# An antibody Fv against a DUF6894 protein

The starting design is an antibody Fv, with a heavy chain (HC) and a light chain (LC), modelled on a DUF6894 domain-containing protein from Nitrobacteraceae.

Target: MPKYHFEIVDGFRLEDPIGQDCSSDAQARDVAERMARQIAEDIQREDSARKVVVLDDHGGEVYKAQIDLAPEDDTPM

Starting design: VH: EVQLQQSGAELVKPGASVKLSCTSSGFKSILVTMQWVKQRPEEGLEWIGRIDLFFEDIKYDPKFQGKATITVDTSSNTAYLQLNSLTSEDTALYYCTRSPLYPGLFKEYWGQGTLVTVSA VL: DIQMTQSPASLSASVGETVTITCRASGNIRNYLSWFQQKQGKSPQLLVYSASNLEDGVPSRFSGSGSGTQYSLKINSLQPEDFGTYYCQHSYYDSGTFGGGTKLEIK

The predicted pose of the binder on its target:
């Protein structure tokens, strides 16, 4: 499986040197979105300065996820 | 506030098994690593292993492979350490920790420790 | 497997002095190093993470430094509450090895 690195980036970088196996860029993107949401929930606020960056195993950037408390639209009213 | 509450002291016979627990109050995040650390009387700290909740990964120090089993029940926010085939060398204080998956993401917390005494 | 060599094993110092404790790793640990303080009868407490960052609430008289295989904890203007045992730990996702400890005693 391809390996992806999930790093938290702002003025400096919290690295993921080992990385994780994902089946595709799409799965890696979903993991990054879930991590970003968890960070926002843990600190109980949005963080427009920091992002979860997905790197492939060659250092190429695949995706950036914003750290926000985005409302969930598919919740029934 | 996050607090870690460990189970009470254990007095057990050689050859038995014991299962220690560590419950986090206010523990909502899965961006954590739960670690277990051994400290024999008047000795230093020994890392037993950890469980990474977000990536669901477990690692042990080689000295504890086969001796220790780390599990977690996320529904109760409780990590467990099972120790098998107890000997006098297992008499120690056992700490749990709740550490951020990425250092500095949030604060690290330590439990109060659980004393295990292995006596014939 | 990374081994951590911590020195000195014990240290006597007076209030107001500056002390330095060192840890050497058997291989490059890329600043994945933490420093802990353990007072007698208490749980360890994190002082420094990622080699040089102070945990929230830790006094600024503590500082960490180093890179690669060699790391140091410096305690400036030693206070009575600083006496106890200090541990380094390299905290990498596949490992968590502690140094042997440094007992800091009042002179």

HC loops cover the target's helix from Val31 to Asp42 and reach its Phe6–Ile8 strand, while LC loops meet its Glu15–Ile18 loop. Numbering is sequential along each chain, and binder residues carry HC or LC. All structures and binding effects here are computed from models rather than measured.

## HC F54Y and F106S

HC Phe54 lies against target Val31, Arg34 and Met35; HC Phe106 grazes Asp42. The predicted effect on binding is unfavorable. No reliable pose emerges, so burying a new hydroxyl at HC 54 is only a possible cause.

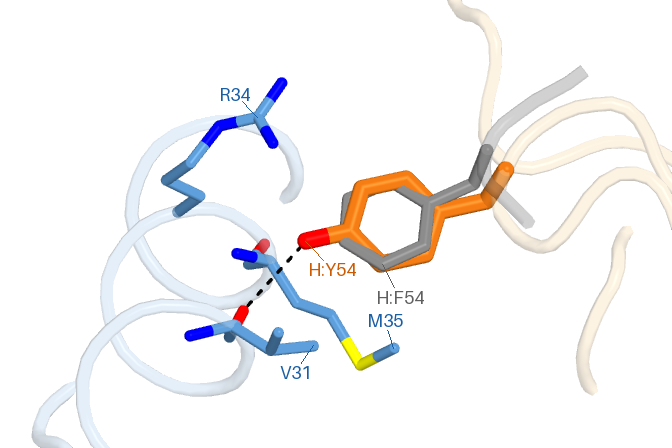
HC F54Y by target Val31, Arg34 and Met35, with the old side chain gray, the new one orange and target residues blue. These views use one predicted model apiece and draw its polar contacts as dashes; a bond that most other predictions lack is treated as absent in the text.

## HC K28L and I30E

HC Lys28 brushes target Gln38, and HC Ile30 rests on it. My read is a large predicted loss in affinity. The model cannot place this variant confidently; the added negative charge may be unwelcome near target Asp42.

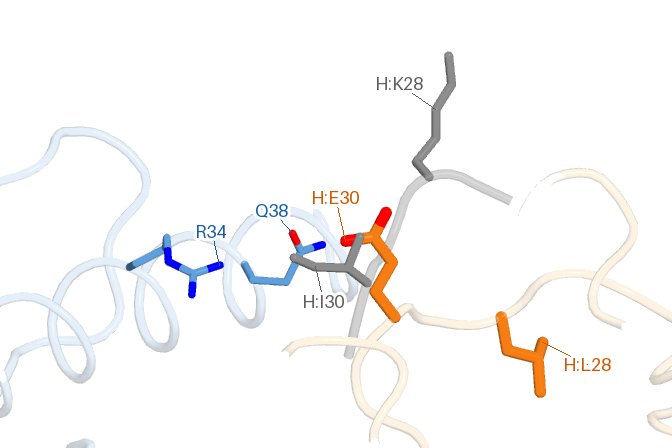
HC I30E and K28L near target Arg34 and Gln38.

## HC L105G and F106W, LC Y92F

HC Leu105 touches target Ile39, HC Phe106 skims Asp42, and LC Tyr92 meets Pro17. The expected effect on affinity is detrimental. The pose is uncertain, though glycine plausibly gives up hydrophobic packing and loosens the loop.

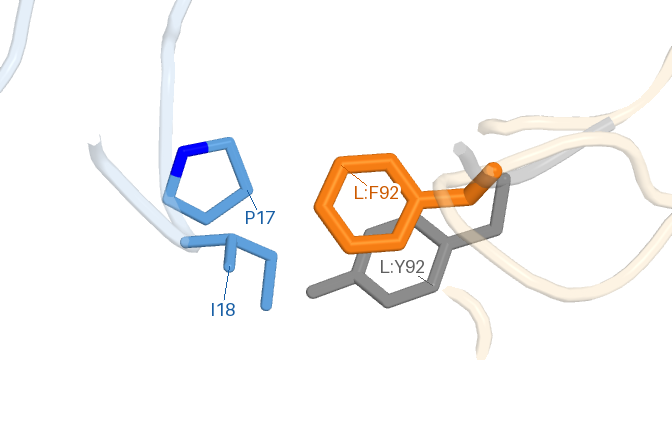
LC Y92F, overlaid on the earlier pose, by target Pro17 and Ile18.

## HC I30L, F54A and Y102L

HC Ile30 contacts target Gln38, and HC Phe54 covers Val31, Arg34 and Met35. HC Tyr102 hydrogen-bonds to the target's Phe6 backbone amid Ile8, Leu14 and Met35. Binding is predicted to get much weaker. No dependable pose results, perhaps because both rings around target Met35 are removed.

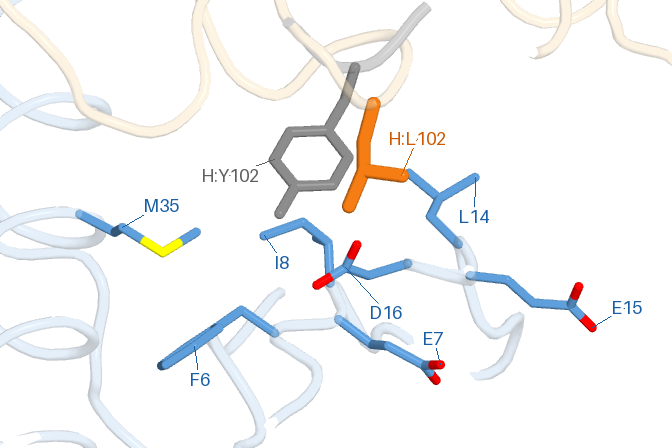
HC Y102L near target Phe6, Ile8, Leu14 and Met35.

## HC F55E and L101P

HC Phe55 nestles against target Phe6, Gln20 and Met35, which HC Leu101 just reaches. With these mutations, the target should be held far more weakly, by prediction. The placement is unresolved, but a charge likely suits this greasy patch poorly, and proline may distort the loop.

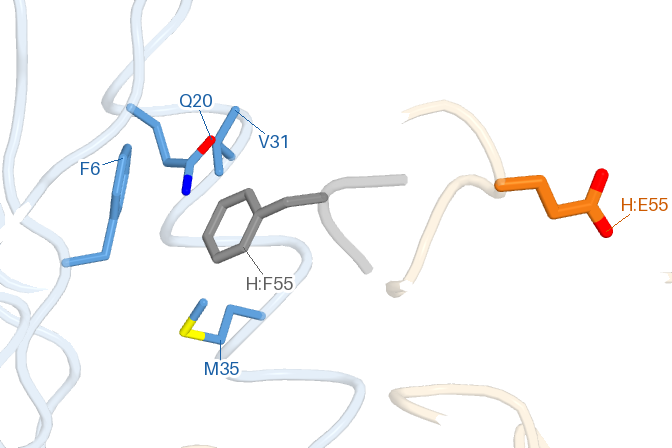
HC F55E, overlaid on the earlier pose, by target Phe6, Gln20 and Met35.

## HC S29T, L31Q and Y102F

HC Ser29 hydrogen-bonds to target Asp42, HC Leu31 lies across Met35, Gln38 and Ile39, and HC Tyr102 bonds to the Phe6 backbone. The computed effect is strongly unfavorable, with no trustworthy pose. Phenylalanine lacks the hydroxyl that presumably makes that backbone bond, and glutamine brings polarity to a largely hydrophobic spot.

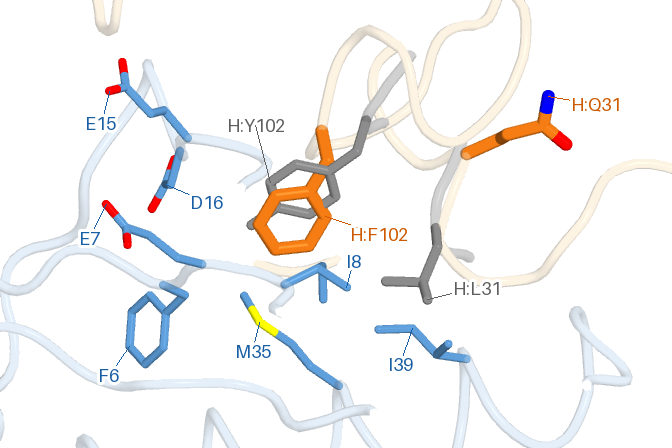
HC Y102F and L31Q near target Phe6, Ile8, Met35 and Ile39.

## HC F54L and Y102F, LC Y32F

HC Phe54 and HC Tyr102 both touch target Met35; LC Tyr32 grazes Glu15 and Pro17. I read this as a probable steep loss in predicted affinity. The variant finds no clear placement, and either the missing hydroxyls or the missing ring could be responsible.

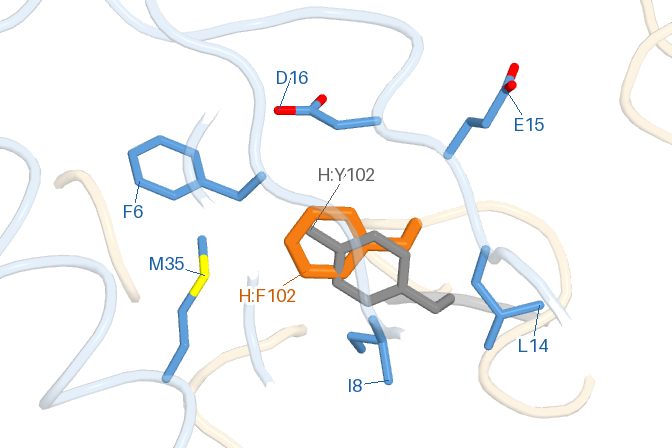
HC Y102F near target Phe6, Ile8 and Leu14.

## HC D57N, LC R30K

HC Asp57 has no steady contact, while LC Arg30 forms a salt bridge with target Glu15. The predicted effect on affinity is beneficial, and this variant replaces the start as the current lead.

HC Asn57 hydrogen-bonds to target Gln20, although LC Lys30 drops the salt bridge and HC Leu31 leaves Met35. The new bond, and one less negative charge facing an acidic target, may outweigh those losses.

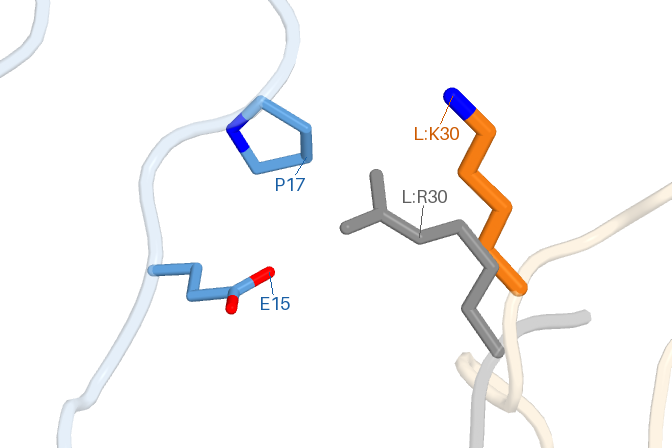
LC R30K near target Glu15 and Pro17.

## HC I30Y and F55G, LC Y92Q

In the current lead, HC Ile30 meets target Gln38, HC Phe55 covers Phe6, Gln20 and Met35, and LC Tyr92 touches Pro17 and Ile18. Binding is expected to become much weaker. No convincing pose appears; glycine probably leaves a hollow where the ring sat.

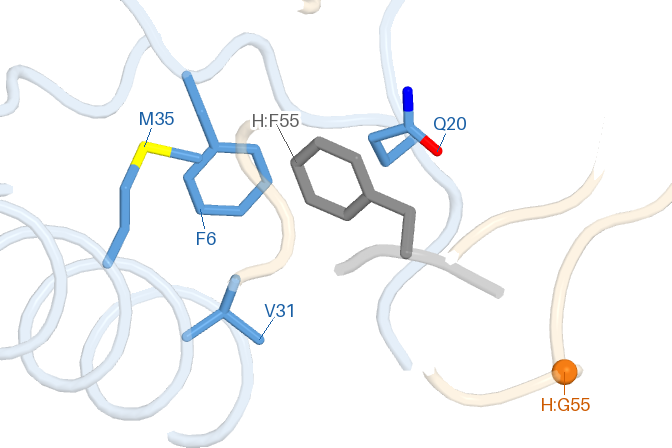
HC F55G, overlaid on the earlier pose, by target Phe6, Gln20 and Met35.

## HC S29I, F55S and F106L

HC Ser29 bonds to target Asp42, HC Phe106 leans on that same aspartate, and HC Phe55 sits by Phe6 and Met35. The models suggest a far looser hold on the target. The pose is doubtful, but isoleucine cannot keep a side-chain hydrogen bond, and serine seems too small to replace the ring.

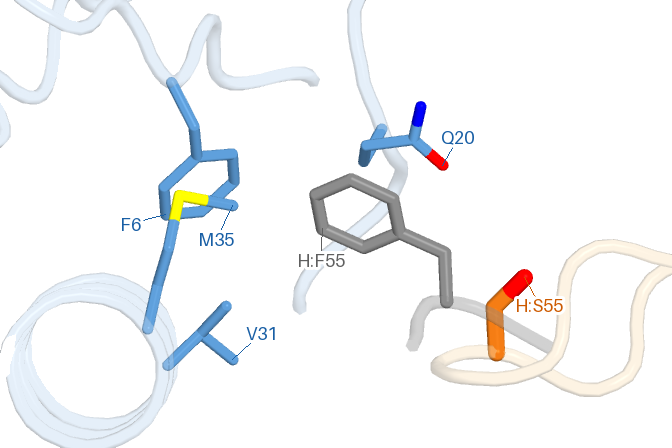
HC F55S, overlaid on the earlier pose, by target Phe6, Gln20 and Met35.

## HC I30T, LC S91R and Y93M

HC Ile30 rests on target Gln38, LC Tyr93 touches Ile18, and LC Ser91 has no lasting contact. The predicted effect on binding is favorable, so all these mutations enter the current lead.

HC Thr30 hydrogen-bonds to target Gln38, LC Met93 keeps the Ile18 contact, and LC Arg91 finds no steady partner. HC Leu31 regains target Met35 and HC Tyr102 reaches Glu15, while HC Phe106 leaves Asp42. Threonine's small, polar side chain may suit the glutamine better than glutamate, leucine or tyrosine, though its share is not isolated.

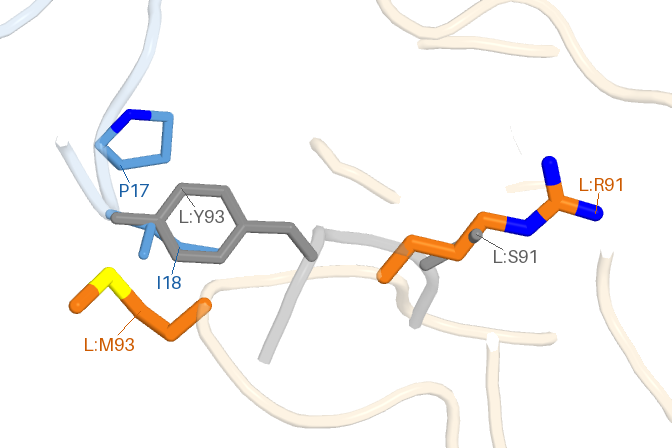
LC Y93M and S91R near target Pro17 and Ile18, with the old binder overlaid on the new pose.

## HC S29L, F55L and Y102W

HC Ser29 bonds to target Asp42, HC Phe55 now also touches Val31, and HC Tyr102 keeps its bond to the Phe6 backbone. My read is a major drop in predicted affinity. No pose is reliable; leucine forfeits the serine's bond, and tryptophan may not fit the tyrosine's niche.

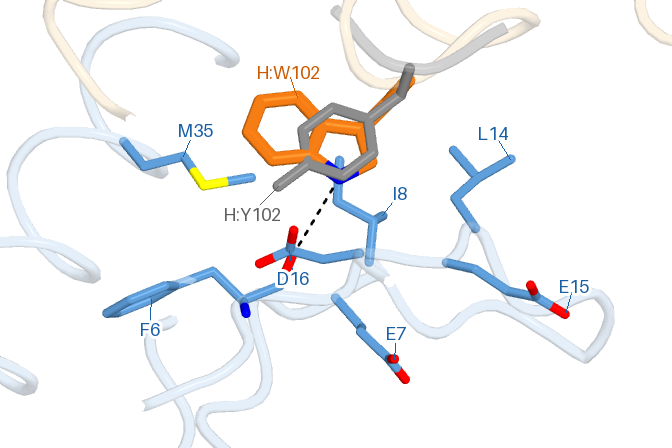
HC Y102W near target Phe6, Ile8, Leu14 and Met35.

## HC F55L and Y102F, LC Y92S

HC Phe55 and HC Tyr102 both contact target Phe6 and Met35, while LC Tyr92 only brushes Pro17. The modelled effect on affinity is severely detrimental.

The binder shifts. HC Leu55 trades target Phe6 and Val31 for Ile18, HC Phe102 still packs but lacks the backbone bond, and LC Ser92 has no steady contact. HC Leu31 loses target Met35. New packing by HC Leu101 and LC Tyr32 on the target's loop apparently cannot compensate.

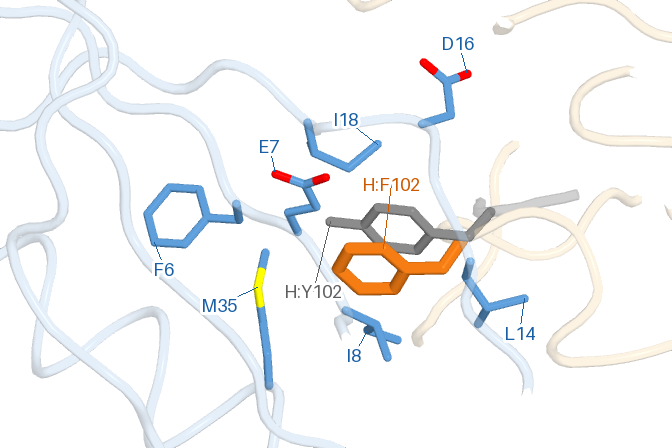
HC Y102F near target Phe6, Glu7, Ile8, Ile18 and Met35.

## HC F27I and Y102D

HC Phe27 lies against target Asp42; HC Tyr102 sits among Phe6, Ile8, Leu14, Glu15 and Met35. Binding is predicted to get weaker.

The pose moves, and HC Ile27 loses contact. HC Asp102 touches target Ile8 and forms a salt bridge with Arg50, while HC Leu105 gains Ile43 and HC Leu31 loses Met35. The bridge may only partly repay the lost ring and backbone bond.

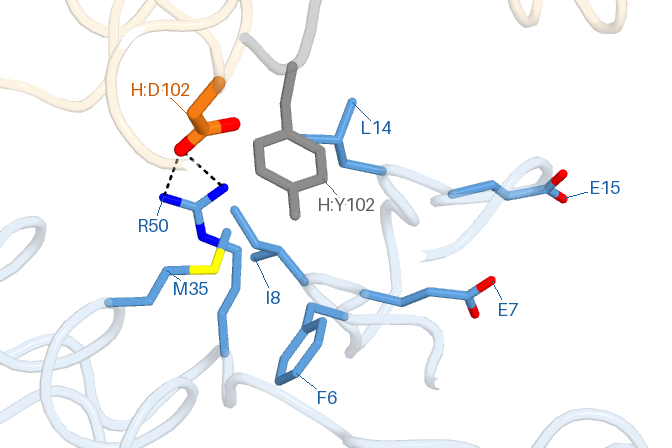
HC Y102D near target Phe6, Ile8 and Arg50.

## HC K59H and F106H, LC N53K

HC Lys59, HC Phe106 and LC Asn53 all lack steady target contacts in the current lead. With these mutations, the target is expected to be held more tightly, and they are kept.

HC His106 packs against target Asp42 and hydrogen-bonds to it, HC His59 grazes Ile18, and LC Lys53 has no stable partner. LC Lys30 now forms a salt bridge with target Glu15, and LC Tyr32 bonds to that residue's backbone while leaving Pro17. HC Tyr102 lets go of target Glu15. The added polar pairings plausibly explain the gain, but no single mutation can be credited.

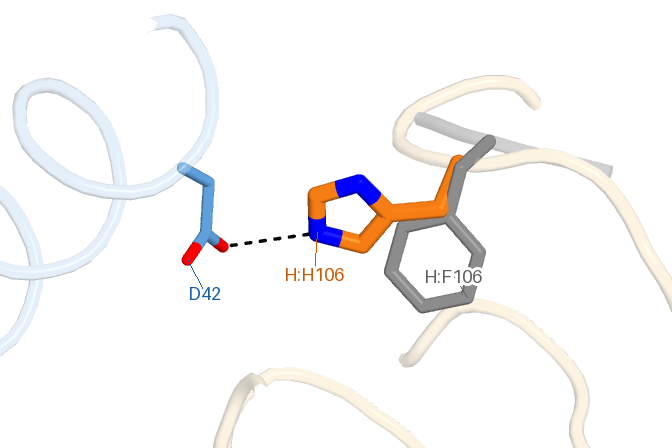
HC F106H beside target Asp42.

## What the target wants

This last variant is the best overall, with a confidently modelled interface and far better predicted binding than the start. It carries HC I30T, D57N, K59H and F106H, plus LC R30K, N53K, S91R and Y93M.

Final design: VH: EVQLQQSGAELVKPGASVKLSCTSSGFKSTLVTMQWVKQRPEEGLEWIGRIDLFFENIHYDPKFQGKATITVDTSSNTAYLQLNSLTSEDTALYYCTRSPLYPGLHKEYWGQGTLVTVSA VL: DIQMTQSPASLSASVGETVTITCRASGNIKNYLSWFQQKQGKSPQLLVYSASKLEDGVPSRFSGSGSGTQYSLKINSLQPEDFGTYYCQHRYMDSGTFGGGTKLEIK

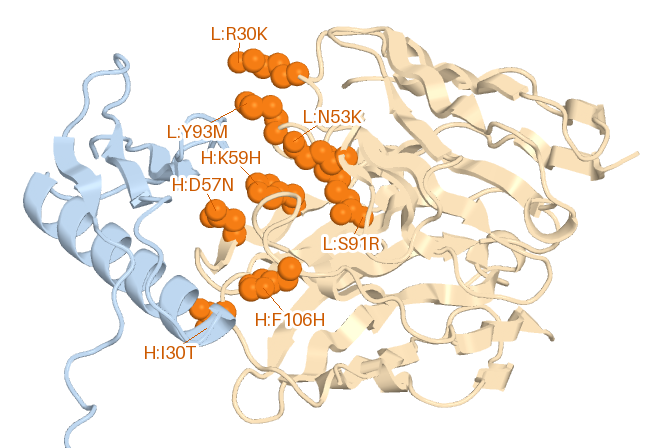
The final complex, with the target pale blue, the binder pale orange and side chains that differ from the start as orange spheres.

The predictions favor a hydrophobic center around target Met35, Phe6 and Ile8, supplied by HC Leu31, Phe54, Phe55, Tyr102 and Leu105. Tyrosine at HC 102 offers both a ring and a bond to the target's backbone.

At the rim, they favor polar partners: HC Ser29 and His106 for target Asp42, HC Thr30 for Gln38, HC Asn57 for Gln20, and LC Lys30 and Tyr32 for Glu15. LC Tyr92 and Met93 provide nonpolar surface for the target's Pro17–Ile18 patch.

They argue against replacing the central aromatics, putting charge or polarity among them, or enlarging HC Ser29. Because mutations always came in groups, each of these preferences remains an inference.